The target was a GIY-YIG nuclease family protein from an unclassified Streptomyces.

Target sequence: MTDDGRTALYRLFDEEGRLLYVGVTSNPSKRWSFHKRKKAWWPLVRIREIEWYLSRTEALTMEAQEIATKRPLHNADRGWQYLLRPEVVVSSSGFVPPTRGTTKLPVPSRRDLQELEQAVQTVQEQRSSGSSAAPHVELPARDERIETRRAFGLAQEKISSVFGVTTLRFSWWELGHKEPSGWDRLAYVRALEAMARVVERRMASDS

Starting antibody Fv, with VH and VL each numbered sequentially: VH: EVQLVESGGNLVQPGGSLRLSCEVSGFTVSKYPMSWVRQAPGQGLEWLSIIDDGGDPYYAESVKDRFTISRPDSKNTLYLQMNSLRAEDTGTYFCARPGYVGGTFTYVWGQGTTVTVSS VL: DIQMTQSPSSLSASVGDRVTITCQASQDILNKLNWYQQKPGKAPKLLIYGASNLQTGVSSKFSGSGSGTHFTLTISSLQPEDIATYYCQQYYTPQSSFGGGTKVEIK

Co-folded model of the target and the binder:
Amino acid sequence: MTDDGRTALYRLFDEEGRLLYVGVTSNPSKRWSFHKRKKAWWPLVRIREIEWYLSRTEALTMEAQEIATKRPLHNADRGWQYLLRPEVVVSSSGFVPPTRGTTKLPVPSRRDLQELEQAVQTVQEQRSSGSSAAPHVELPARDERIETRRAFGLAQEKISSVFGVTTLRFSWWELGHKEPSGWDRLAYVRALEAMARVVERRMASDS
Amino acid sequence: EVQLVESGGNLVQPGGSLRLSCEVSGFTVSKYPMSWVRQAPGQGLEWLSIIDDGGDPYYAESVKDRFTISRPDSKNTLYLQMNSLRAEDTGTYFCARPGYVGGTFTYVWGQGTTVTVSS
Amino acid sequence: DIQMTQSPSSLSASVGDRVTITCQASQDILNKLNWYQQKPGKAPKLLIYGASNLQTGVSSKFSGSGSGTHFTLTISSLQPEDIATYYCQQYYTPQSSFGGGTKVEIK
């Protein structure tokens, strides 16, 4: 620990820009080494942001506030099990932070894609049957939607074609800037459920 | 081959109106999001508006209520109707198609048309 | 609307210098940020998309980093052909916005 009286507040983000972790340290280099050895999510880190404080107490106060308000994905020490399957986890010899493509995400099988496509098809058949209103369904939170799609292993470009929308429109759906309505909303929720079932089955069979 | 060609830029007095056109070729304008961006002389880029692939328009606060983006299906052309023009609306206006190609967000840009608002 | 604050507004550097330009967003925009190069009389040219991804056909001397609210564009070795104005743009919301630009010159 370098003791120059300063404490860093740091923020770790993935390649999609999601906030993975917030912490404090007096020695960032040493802290990166610890995370590299101990945290299954470390290979997903793309960006490291550092803000120095003159006192540890102030840094800890800001850390607590940021965790409470920004809800980093891994401060409760939940791992990224869906994305870091045992046979695809990079060795314990440590990672450099990935820039792009250094950690291999799952690739959906043809059967997995058919399950997703069938979930959306079922909603389209309901729409075509002449019903004028879709049932209202709640969308999962933004980060849950992103995590589910990434864990399933499908790029935004590919999933947007399943819905028959542009990638830009799907991106706004996923981020919560333009919510799908009616039948599109139901299709999206059913697609998320299908992808989650596939991810859960993969984790069960890999254990 | 994708091309965007802007036209309709002119000299206009404050308070006046002008309609810009962007003729596109190589794609159907109503199936893609389309955008307008402007640049005052010697100044930076300013995003103005987008119409998404479903026809929903969005505007920068600076032009909201004065400008209207549209794309009638019959002409494969994007329009920007500009009303209540001010001196600060002077600049080069670009038509653009934002979108993804192979996971890469891109803009396809036109060459621009010049609007001058002065008394 | 999301405000994009770009700094510096201009800079002058020697051939071969490493140049860094920053962009600050008024709220979290994840990595939904592009960097553009614009030369006088030309349309902007995309350099970096998604904060850090190099566009096809763009020199690897350009690199981008950052996420959340703070972003940087780096030119590893400035050359005369890099004289231009550089812009960041967020596309996180449907109402997009550009930074004010950074004019880069050679001493």

All structures and binding effects described here were computed, and none was measured.

## Trial 1: VL Lys32Tyr

Relative to the starting design, VL Lys32Tyr strengthened the predicted association with the target. In CDR-L1, the lysine had formed a salt bridge with target Glu16 and rested against target Leu175. Tyrosine kept the leucine contact and, in a shifted pose, hydrogen-bonded to target Gln156. A ring tipped with a hydroxyl probably suited this partly hydrophobic, partly polar patch. The variant became the parent for subsequent edits.

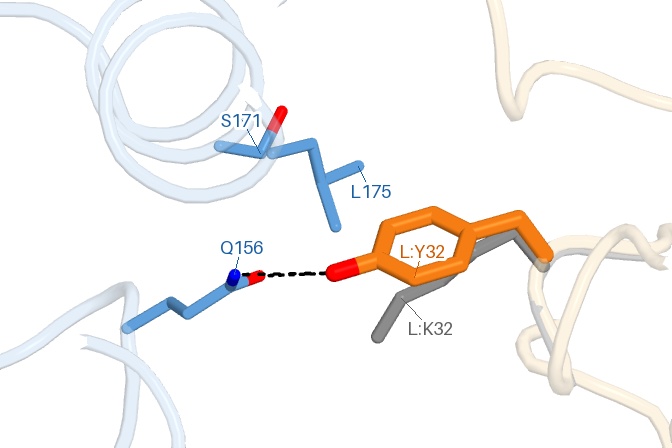
VL Lys32Tyr is shown beside target Gln156, Ser171 and Leu175, with the old side chain gray, the new one orange and target residues blue. Only one of the repeated predictions is pictured each time, with dashes for its possible hydrogen bonds; some don't hold up in repeat predictions, and the text doesn't count them.

## Trial 2: VH Tyr58Arg

Per the model, VH Tyr58Arg probably left affinity about the same. The CDR-H2 tyrosine had leaned on target Trp172, whereas arginine only grazed target His177. As the pose shifted, VH Pro33 picked up the tryptophan contact, but VH Asp52 lost its salt bridge to target Arg169 and VH Asp53 lost contacts with target Thr166. These changes did not clearly explain the even result. The parent was kept.

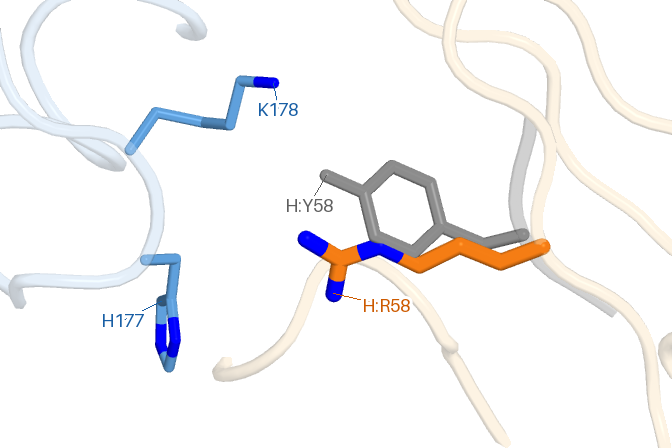
VH Tyr58Arg is shown with target His177 and Lys178.

## Trial 3: VH Asp52His

Compared with the parent, VH Asp52His made the Fv a far poorer predicted binder and was dropped. This CDR-H2 aspartate had paired with target Arg169 and Lys178 and touched target Trp172. The variant could not be placed reliably, so its contacts were unknown. Removing a negative charge beside two basic residues, with nothing added to compensate, was a plausible cause.

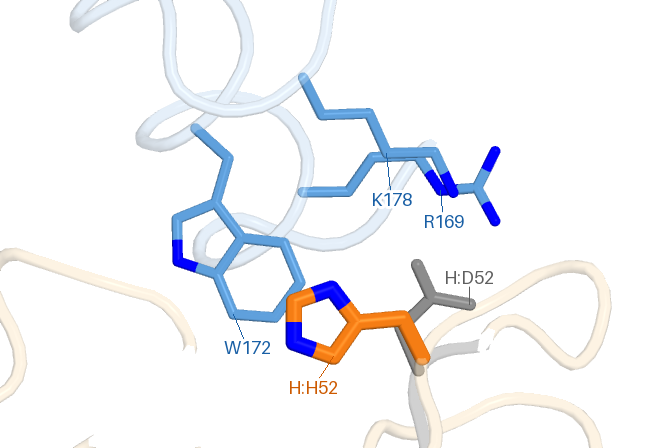
VH Asp52His is overlaid on the parent's pose near target Arg169, Trp172 and Lys178.

## Trial 4: VH Asp53Glu

VH Asp53Glu weakened the modelled association, so the parent stood. The CDR-H2 aspartate had hydrogen-bonded to both the backbone and side chain of target Thr166 and formed a salt bridge with target Arg169. Glutamate kept the side-chain hydrogen bond but lost the backbone bond and the arginine. In the shifted pose, VH Gly103 also lost its backbone hydrogen bond to target Glu157. Since charge was conserved, the extra methylene probably spoiled the fit.

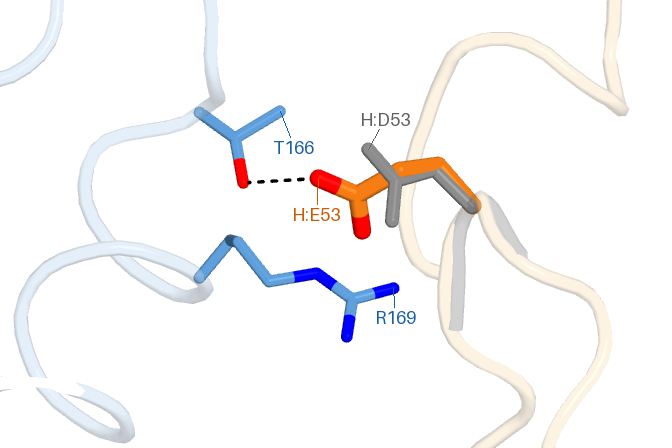
VH Asp53Glu appears beside target Thr166 and Arg169.

## Trial 5: VL Pro94Gly

According to the model, VL Pro94Gly probably lowered affinity sharply. The CDR-L3 proline had nestled against target Trp172 and His177, and no dependable pose emerged without it. Glycine offers no side chain to these rings and frees the backbone, so both packing and loop shape may have suffered. The edit was discarded.

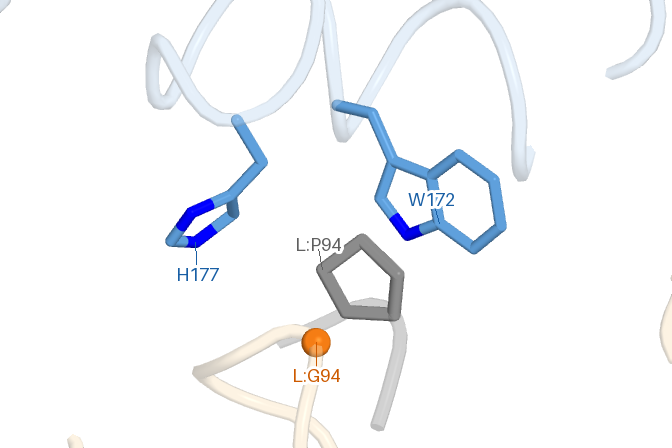
VL Pro94Gly is overlaid on the parent's pose beside target Trp172 and His177.

## Trial 6: VH Gly103Leu

VH Gly103Leu yielded a poorer predicted binder than the parent and was set aside. In CDR-H3, the glycine backbone had hydrogen-bonded to target Glu157. Leucine instead lay against target Glu157 and Lys158 as the pose moved. A hydrophobic side chain beside charged residues was probably a poor exchange for that bond.

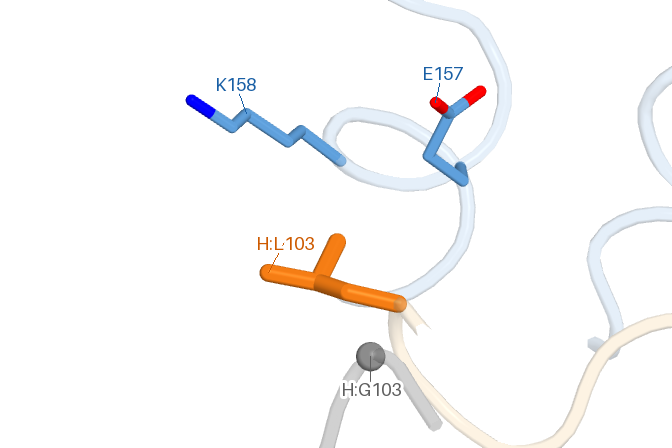
VH Gly103Leu is shown with target Glu157 and Lys158.

## Trial 7: VH Tyr58Asp

Relative to the parent, VH Tyr58Asp strengthened the computed association. It traded packing against target Trp172 for a salt bridge with target Lys178. The pose adjusted, and VH Asp52 also left the tryptophan. Meanwhile, VL Tyr91 gained contact with target Leu168 and a backbone hydrogen bond to target Trp172, and VL Pro94 reached target Lys178. Because arginine at VH position 58 had brought no gain, complementary charge was the likely advantage. This variant became the parent.

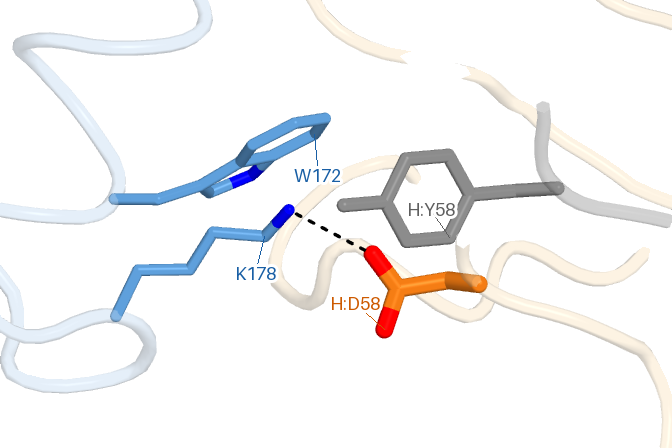
VH Tyr58Asp appears with target Trp172 and Lys178.

## Trial 8: VH Asp52Glu, VH Asp56Gly and VL Tyr91Gly

Per the model, combining VH Asp52Glu, VH Asp56Gly and VL Tyr91Gly probably reduced affinity greatly. Both aspartates had formed salt bridges with target Lys178, and VH Asp52 also with target Arg169, while the tyrosine had engaged target Leu168 and Trp172. The variant had no reliable pose, and the loss could not be assigned to one edit. None was retained.

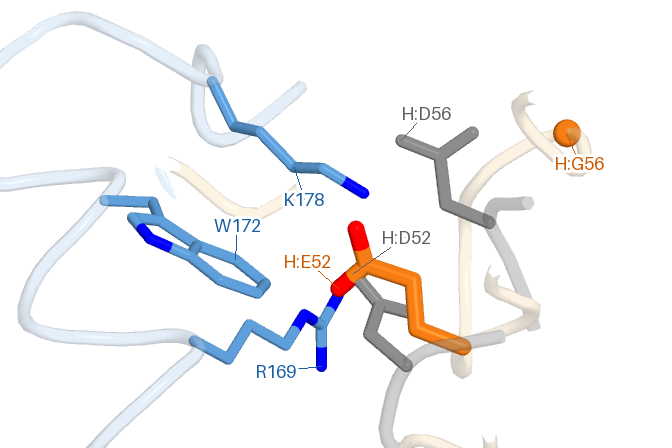
VH Asp52Glu and Asp56Gly are overlaid on the parent's pose near target Arg169, Trp172 and Lys178.

## Trial 9: VL Ser96Thr

VL Ser96Thr made the Fv a poorer predicted binder, leaving the parent in place. The CDR-L3 serine had made no persistent target contact, and threonine merely brushed target Trp172 in a shifted pose. The contacts did not explain the decline.

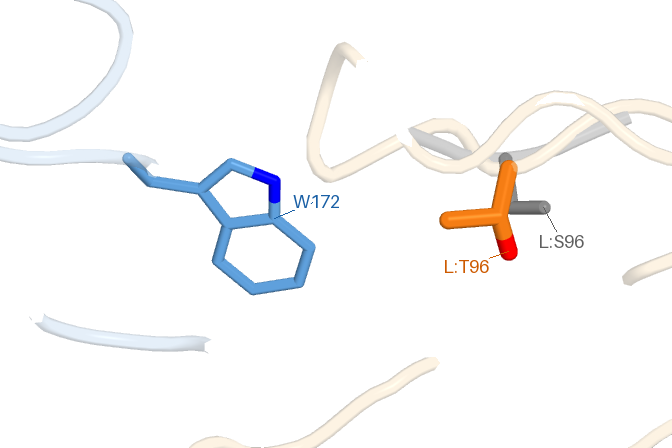
VL Ser96Thr is shown near target Trp172.

## Trial 10: VL Pro94Asp

VL Pro94Asp greatly weakened the modelled association and was rejected. Proline had contacted target Trp172, His177 and Lys178, whereas the aspartate variant could not be positioned with confidence. A nearby lysine was evidently not enough to make an acid suitable. As with glycine, loss of the rigid, nonpolar ring was the likely cost.

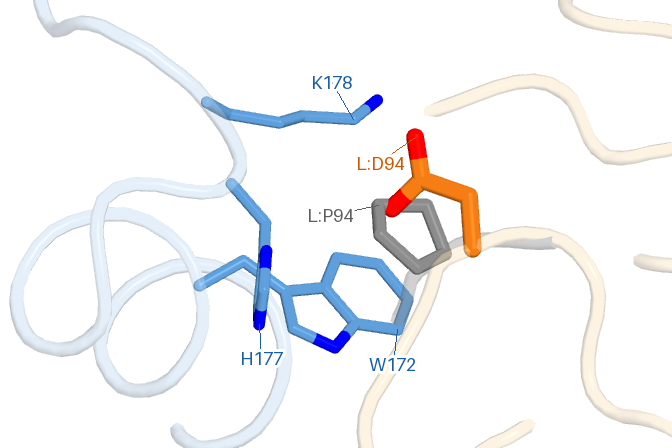
VL Pro94Asp is overlaid on the parent's pose beside target Trp172, His177 and Lys178.

## Trial 11: VH Asp52Glu

By the model's estimate, VH Asp52Glu alone probably lowered affinity. Glutamate preserved the salt bridges to target Arg169 and Lys178, but its packing moved from the arginine to target Trp172 and Lys178. The longer side chain may have imposed a less favorable pose. The decline was smaller than in trial 8, suggesting that one or both glycine edits had added to that loss. The parent was kept.

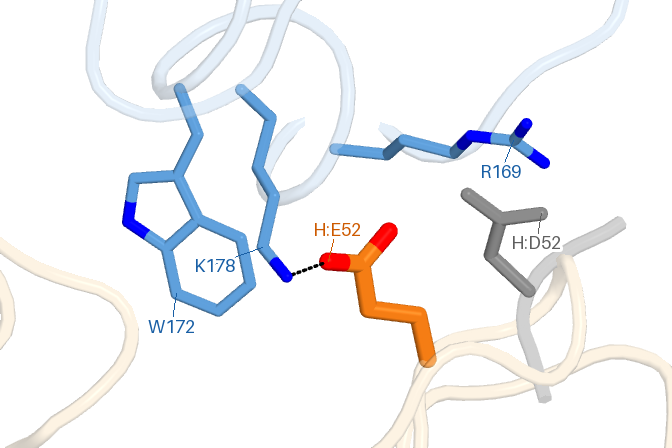
VH Asp52Glu appears with target Arg169, Trp172 and Lys178.

## Trial 12: VH Gly102Val

Relative to the parent, VH Gly102Val gave a poorer predicted binder and was not adopted. This CDR-H3 glycine had lacked any lasting target contact. Valine pressed against target Glu157, but the Fv took up a different pose. The branched side chain may have disturbed a loop shape that glycine allowed.

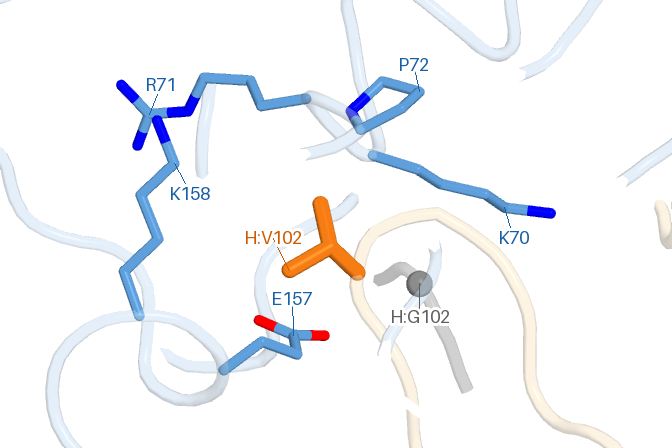
VH Gly102Val is shown with target Lys70, Arg71, Pro72, Glu157 and Lys158.

## Trial 13: VH Asp58Tyr, VH Gly103Pro and VL Tyr32Lys

Together, VH Asp58Tyr, VH Gly103Pro and VL Tyr32Lys severely weakened the predicted association. The two reversions replaced a salt bridge to target Lys178 and a hydrogen bond to target Gln156 with glancing contacts. Proline made no consistent contact where glycine had lightly touched target Glu157. In the shifted pose, VH Pro98 left target Leu168 and VL Pro94 left target Lys178. Undoing earlier gains probably contributed, but the proline's share was not isolated. The parent stood.

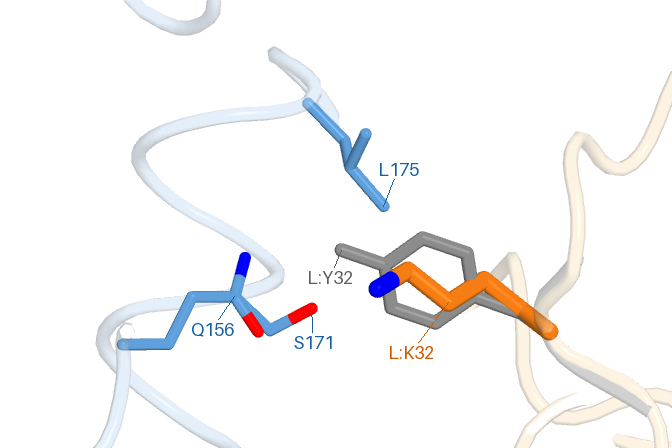
VL Tyr32Lys appears beside target Gln156, Ser171 and Leu175.

## Trial 14: VH Pro33Glu, VH Asp52His and VH Gly54Tyr

Per the model, VH Pro33Glu, VH Asp52His and VH Gly54Tyr together probably boosted affinity, and all were carried forward. In CDR-H1, glutamate preserved proline's packing against target Thr166 and Leu168 and added a hydrogen bond to the threonine. Histidine gave up aspartate's salt bridges and settled against target Trp172 and Lys178. Where glycine had only skimmed target Arg169, tyrosine lay against that residue and target Val165 and hydrogen-bonded to target Asp184.

The pose shifted, and VH Asp56 gained a salt bridge to target Arg169. This bridge, along with VH Asp58 and the new contacts, may explain why histidine was tolerated here but not in trial 3. No single edit could be credited.

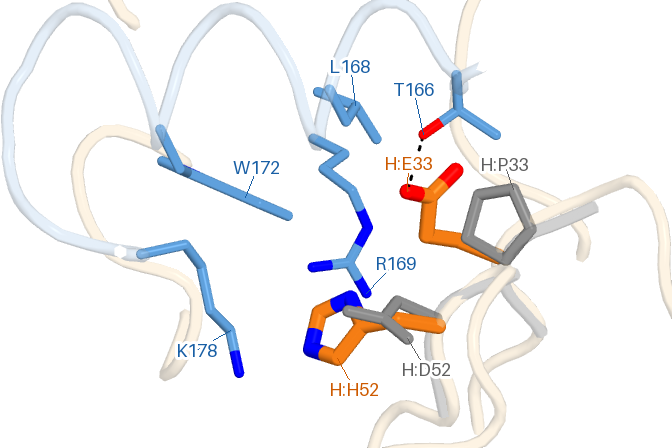
VH Pro33Glu and Asp52His are shown with target Thr166, Leu168, Arg169, Trp172 and Lys178.

## The resulting design

The trial 14 variant was the best overall and was predicted to bind far better than the start, with a confidently modelled interface. It carried VL Lys32Tyr and VH Pro33Glu, Asp52His, Gly54Tyr and Tyr58Asp.

Final sequence: VH: EVQLVESGGNLVQPGGSLRLSCEVSGFTVSKYEMSWVRQAPGQGLEWLSIIHDYGDPDYAESVKDRFTISRPDSKNTLYLQMNSLRAEDTGTYFCARPGYVGGTFTYVWGQGTTVTVSS VL: DIQMTQSPSSLSASVGDRVTITCQASQDILNYLNWYQQKPGKAPKLLIYGASNLQTGVSSKFSGSGSGTHFTLTISSLQPEDIATYYCQQYYTPQSSFGGGTKVEIK

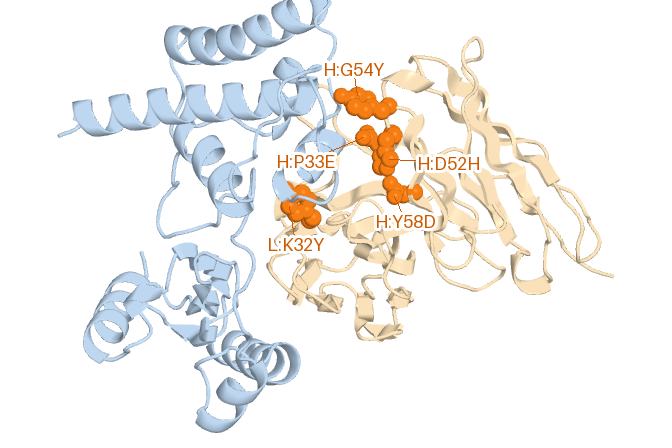
The final complex is shown with the target pale blue, the binder pale orange and side chains that differ from the start as orange spheres.

The predictions favored an acidic CDR-H2 facing target Arg169 and Lys178, with aspartates at VH 53, 56 and 58. VH Glu33, His52 and Tyr54 were favored as a set that combined hydrogen bonding with packing. Rings carried much of the remaining interface: VH Tyr100 and VL Tyr91 against target Leu168, VL Tyr32 and Tyr92 against target Leu175, and VL Pro94 against target Trp172 and His177. The predictions disfavored replacing that proline with glycine or aspartate, lengthening the acids at VH 52 or 53, and removing the charge at VH 52 without compensation. They also preferred serine to threonine at VL 96, and glycine to bulky hydrophobic side chains at VH 102 and 103.